Mutating a nanobody against a STAS domain-containing protein

The target is a STAS domain-containing protein from Dactylosporangium: MDAETPSRSSAVMATRGRSTLLIGASRDFAVCRRVRHGEVWVSVAGVLDYATRDVLAVAVRDALAERPGHLVVDLDQVRLLDASAIGTLLRMHELADRCHAALRLANPHGIVREALQATGSFPVLVGSPAEANPV

The starting nanobody, numbered sequentially like the target, is: QVQLVESGGGLVQPGGSLRLSCVDSRSIKNVNFDNWYRQAPGKERELVAALYTGLVEAYADSVKGRFTISRDNAKNTVYLQMRDLKPEDTAVYYCNLANLEDDDPLPWGQGTQVTVSS

All structures here are predicted, and every binding outcome is computed from their interfaces rather than measured.

The first design applies Y52M/Y59E/D104N to the starting nanobody, and predicted binding is greatly reduced. Originally, Y52 in CDR2 hydrogen-bonds to the backbone of target L81 and lies against I111 and A115, while D104 in CDR3 forms a salt bridge with target R53. Methionine lacks the ring and hydroxyl, and asparagine the charge. Either loss could matter, but the variant cannot be placed reliably.

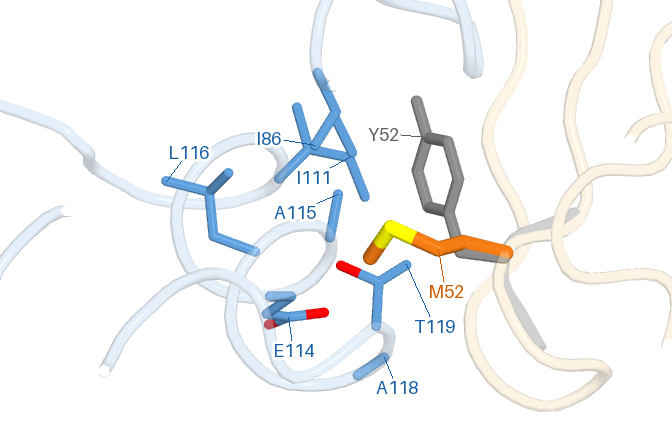
Y52M overlaid on the earlier pose near target I111 and A115, with the old side chain gray, the new one orange and target residues blue. Dashes in these pictures mark polar contacts in a single prediction; some don't hold up in repeat predictions, and the text doesn't count them.

With F33Y/T53E/P105F, predicted binding is again far below the start. F33 in CDR1 had touched target D82, A83, I86 and T119; T53 had met A118 and T119; and P105 had rested against Y50. No dependable pose emerges. A charge beside A118 or extra bulk beside Y50 may be unwelcome.

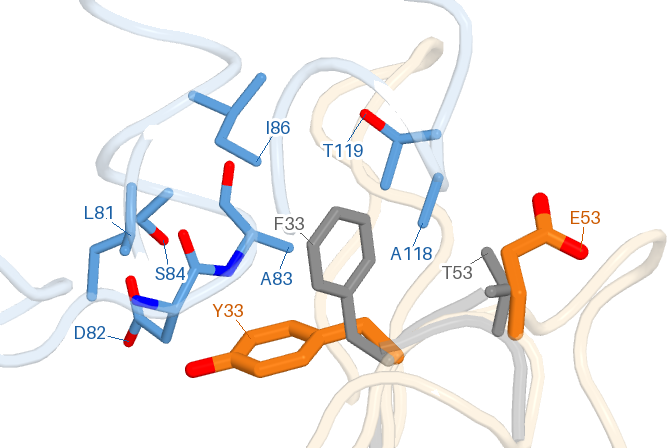
F33Y/T53E overlaid on the earlier pose near target A83, I86, A118 and T119.

L55I/D104E also leaves predicted binding sharply reduced. L55 in CDR2 had no lasting target contact, and glutamate retains the charge that D104 offered target R53. The old contacts do not explain why the pose becomes uncertain.

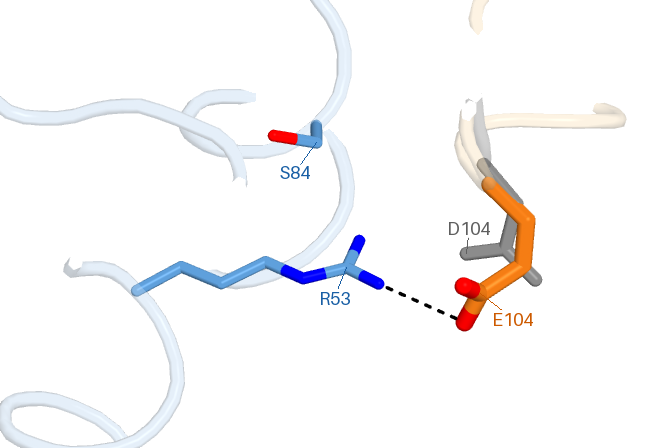
D104E beside target R53 and S84.

Next comes Y52W/A98S, for which predicted binding is strongly reduced. A98 in CDR3 had only grazed target A83. Tryptophan may be too large for the space Y52 fills among target L81, I111 and A115, though no reliable pose confirms this.

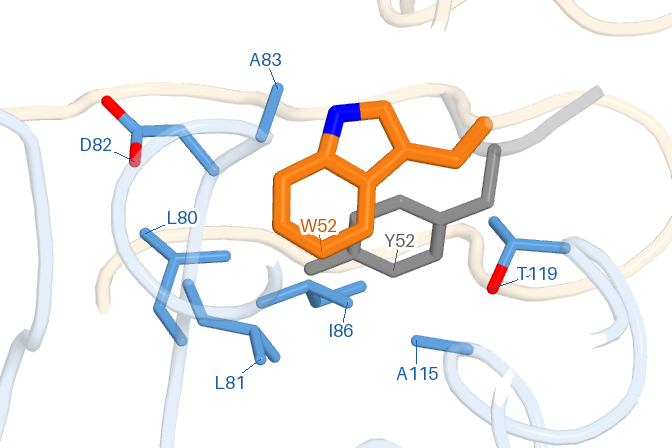
Y52W overlaid on the earlier pose near target L81, I86 and A115.

The CDR2 pair A50L/Y59F greatly reduces predicted binding. The original residues only brushed target L81 and L80, respectively, and the variant has no clear placement. Leucine might crowd the interface, since slight contact need not mean spare room.

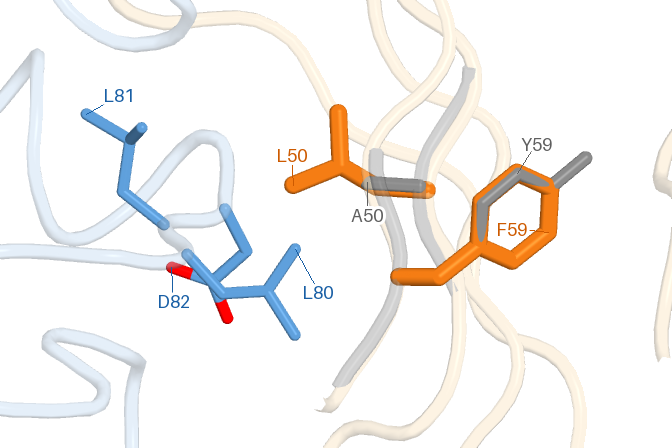
A50L/Y59F overlaid on the earlier pose near target L80, L81 and D82.

With Y52F/A58G/D104E, predicted binding is improved over the start. F52 gives up the hydrogen bond to target L81 but keeps its contacts with L81, I111 and A115 and adds D82 and I86. G58 largely withdraws from target I111, while E104 preserves the salt bridge to R53. Elsewhere, binder D103 gains a backbone hydrogen bond to target R53, F33 loses target I86, and T53 loosens from A118 and T119. A nonpolar ring plausibly suits this mostly hydrophobic patch, but the three mutations cannot be credited separately. All carry forward as the running best.

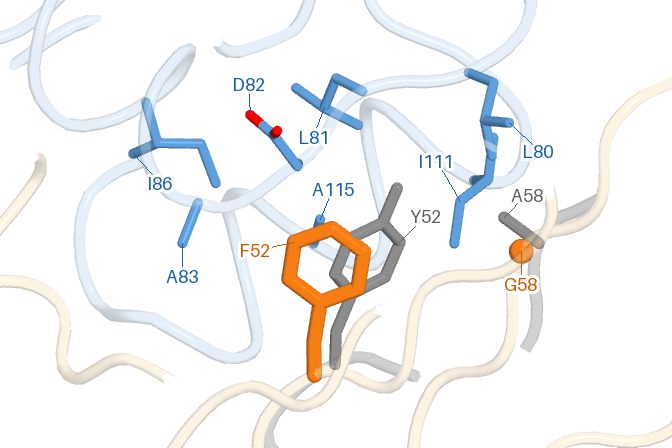
Y52F/A58G beside target L81, D82, I86, I111 and A115.

Adding V56L/Y59L to the running best leaves predicted binding much reduced. In CDR2, L56 retains valine's contact with target E114 and also reaches G110 and I111, while position 59 still only skims L80. The contacts do not account for the loss: touching more of the target is no guarantee of improvement.

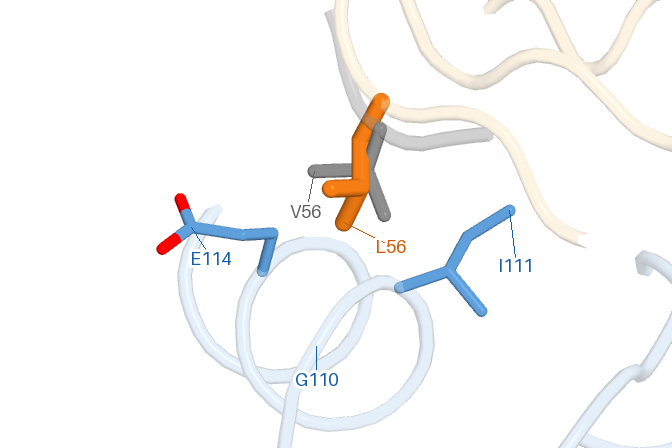
V56L beside target G110, I111 and E114, with the old binder overlaid on the new pose.

Predicted binding is also greatly reduced by E57L/D103Q/P105M. E57 had been marginal, near target I111, but D103 had formed salt bridges with target R53 and R91, which neutral glutamine cannot do. Methionine also replaces the rigid proline against target Y50. Both changes could unsettle CDR3, and the pose is unresolved.

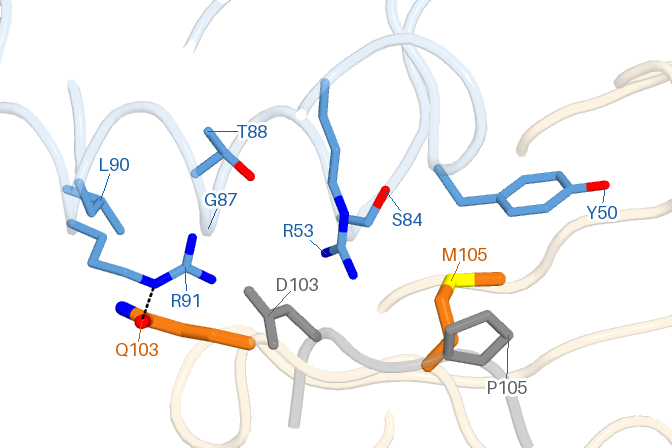
D103Q/P105M near target Y50, R53 and R91.

For F33L/N35G/D103E, predicted binding is far weaker than for the running best, with no trustworthy pose. Leucine removes the ring against target A83 and T119, and glycine removes a side chain that grazed D82. E103 keeps its charge, so if it contributes to the loss, its extra length beside target R53 and R91 may be why.

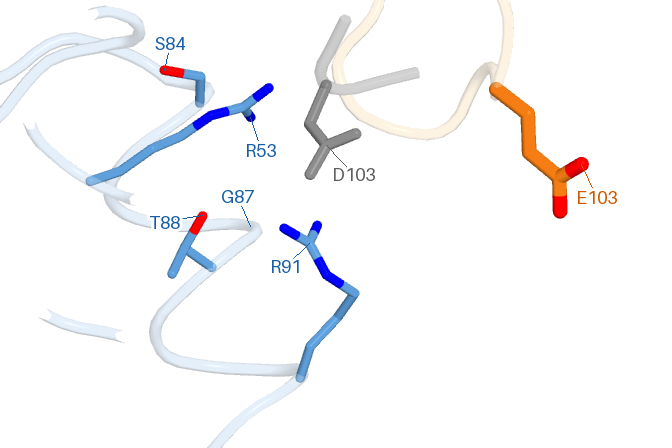
D103E overlaid on the earlier pose near target R53, S84 and R91.

The design F33Y/D102R improves predicted binding. Y33 meets target A83 and T119 just as phenylalanine did. R102 in CDR3 lightly touches target R53, where aspartate had no lasting contact, and binder F52 trades target I86 for A83. These small shifts do not explain the gain or assign it to either mutation. F33Y also appeared in the second design, so its setting evidently matters. Both mutations join the running best.

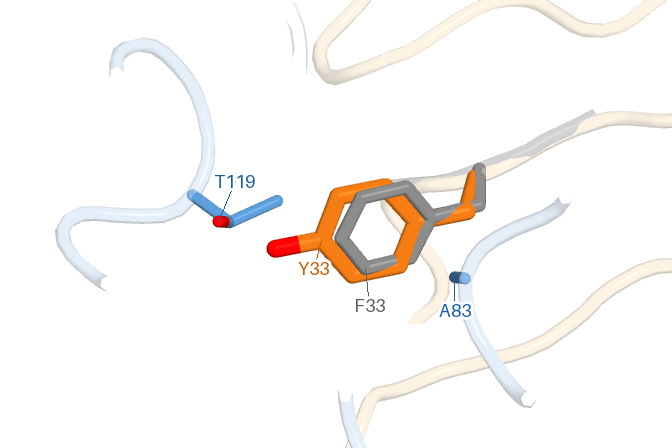
F33Y beside target A83 and T119.

With F52Y/L100D/D103E, predicted binding is heavily reduced and the pose uncertain. L100 in CDR3 had nestled against target A83, I86 and T119, a largely nonpolar surface where burying aspartate would probably be costly. However, the design also restores the hydroxyl at 52 and lengthens the acid that paired with target R91, so the cause is not isolated.

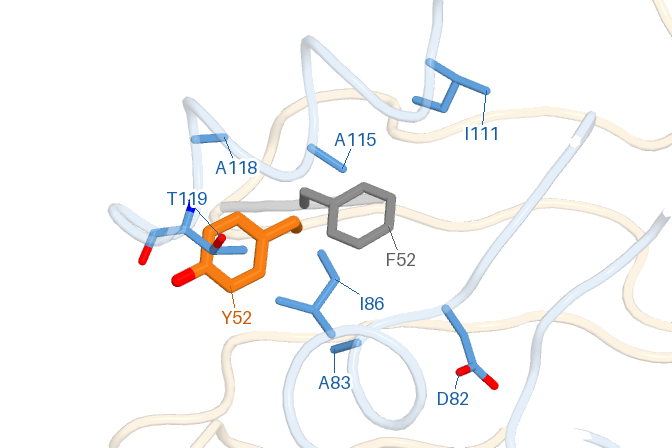
F52Y overlaid on the earlier pose near target A83, I111 and A115.

D34A/V56P/E101I likewise gives greatly reduced predicted binding. D34 had no persistent target contact, V56 had lain against target E114 and A118, and E101 had just reached R91. Proline could distort the CDR2 backbone, but without a reliable pose this remains conjecture.

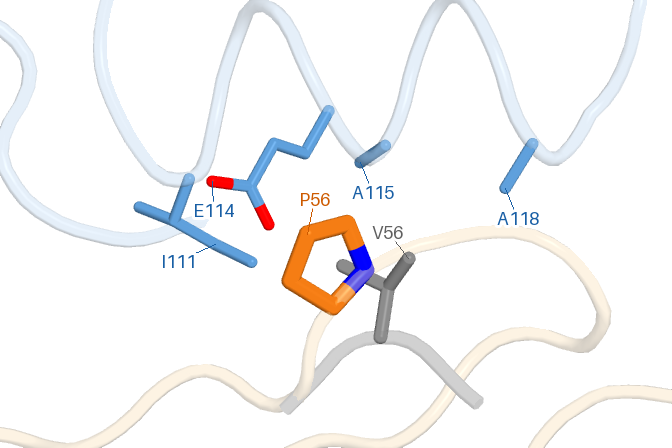
V56P overlaid on the earlier pose near target E114 and A118.

Under N35T/T53V/A98V, predicted binding is markedly reduced. The original residues lightly touched target D82, A118 and A83, respectively. The nanobody now sits differently, with T35 out of steady contact, V53 brushing target Q77 and V98 brushing R27. Branched side chains at 35 and 98 may fit the former pose poorly.

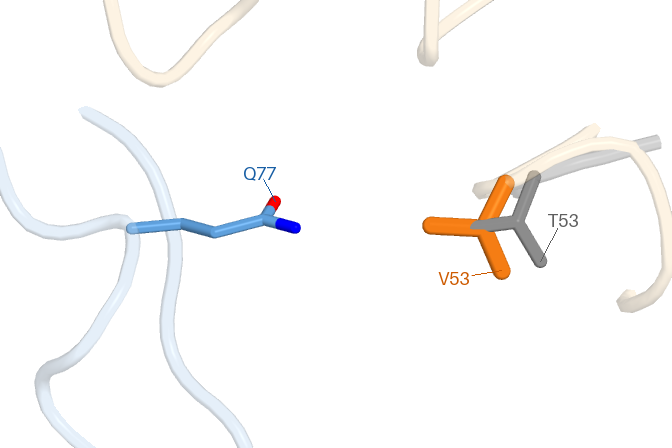
T53V near target Q77, with the old binder overlaid on the new pose.

Y33F/A50F/D103Y leaves predicted binding far below the running best. F33 regains target I86, F50 spreads over target I111, E114, A115 and A118, and Y103 lies along G87, L90 and R91. Yet the salt bridge to R91 disappears and the pose shifts. Framework Y37 loses target Y50 and its hydrogen bond to D82, bonding to the L81 backbone instead, and framework L47 leaves target V47. The added rings seem to gain contact at the expense of the established fit.

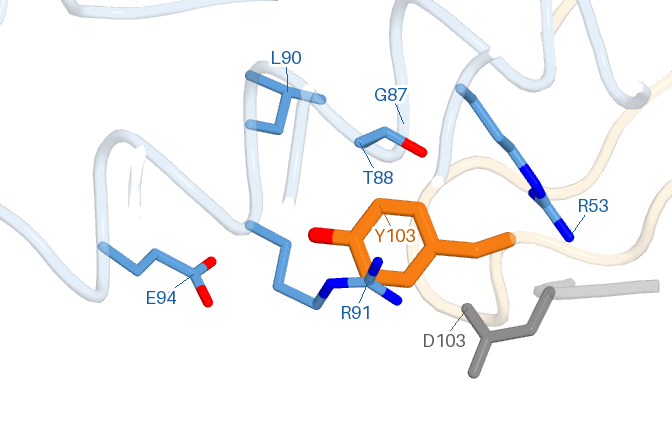
D103Y beside target R53, G87, L90 and R91.

For K29R/L55I, predicted binding is steeply reduced, and the placement becomes unreliable. Neither K29 in CDR1 nor L55 had a stable target contact, so contacts offer no explanation. L55I also accompanied the third design's loss, hinting at an effect on loop shape, but it is never tested alone.

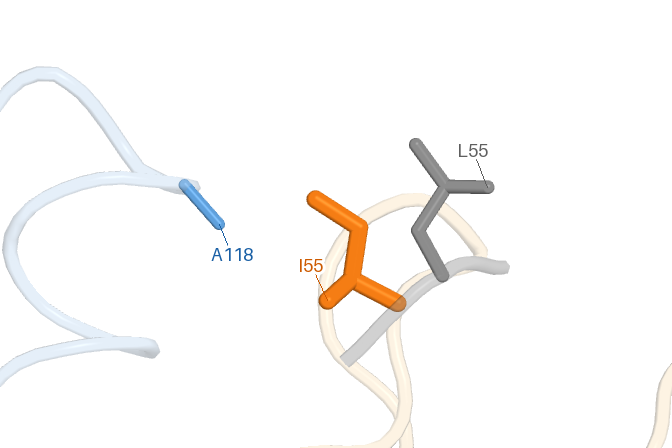
L55I overlaid on the earlier pose near target A118.

With Y33W/A50Y/P105F, predicted binding is greatly reduced. Each mutation enlarges a side chain: Y33 had faced target A83 and T119, A50 had grazed L81, and P105 had met Y50. Crowding is a plausible cause, though no convincing pose is found.

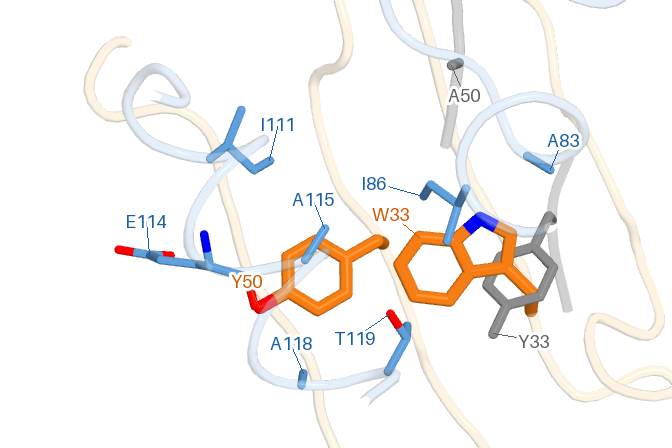
Y33W/A50Y near target A83, I111, A115 and T119.

The best design overall is the tenth, carrying F33Y/Y52F/A58G/D102R/D104E. Its interface is confidently modelled, and its predicted binding is greatly improved over the start.

Its sequence is: QVQLVESGGGLVQPGGSLRLSCVDSRSIKNVNYDNWYRQAPGKERELVAALFTGLVEGYADSVKGRFTISRDNAKNTVYLQMRDLKPEDTAVYYCNLANLERDEPLPWGQGTQVTVSS

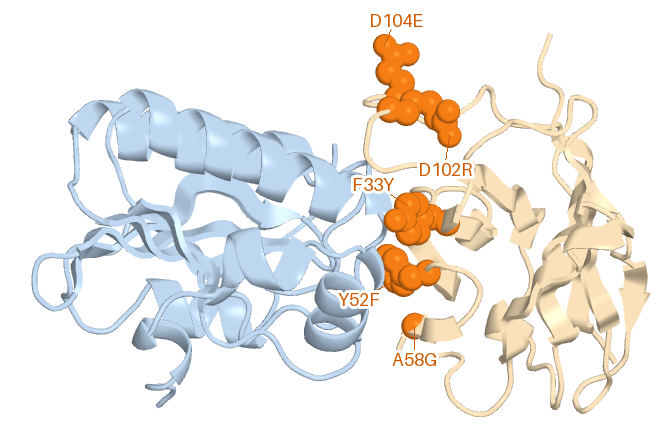
The final complex, with the target pale blue, the binder pale orange and side chains that differ from the start as orange spheres.

Against this target, the predictions favor close, mostly nonpolar coverage of the L81–I86 stretch and the I111–T119 helix. The binder supplies this with single aromatic rings at 33 and 52, best seen as tyrosine and phenylalanine, alongside leucine at 100 and valine at 56. The framework contributes too: L47 covers target V47 and L80 through D82, Y37 hydrogen-bonds to target D82, and Y37 and W108 join CDR3's P105 around target Y50. Acidic side chains suit the target's arginines, with binder D103 pairing with R91 and D61 with R79.

The predictions disfavor designs that enlarge binder A50, put tryptophan at 33 or 52, place a charge at 100, or replace V56, D103 or P105. Since every design changes several residues at once, these cautions apply to combinations, and the part each mutation plays remains an inference.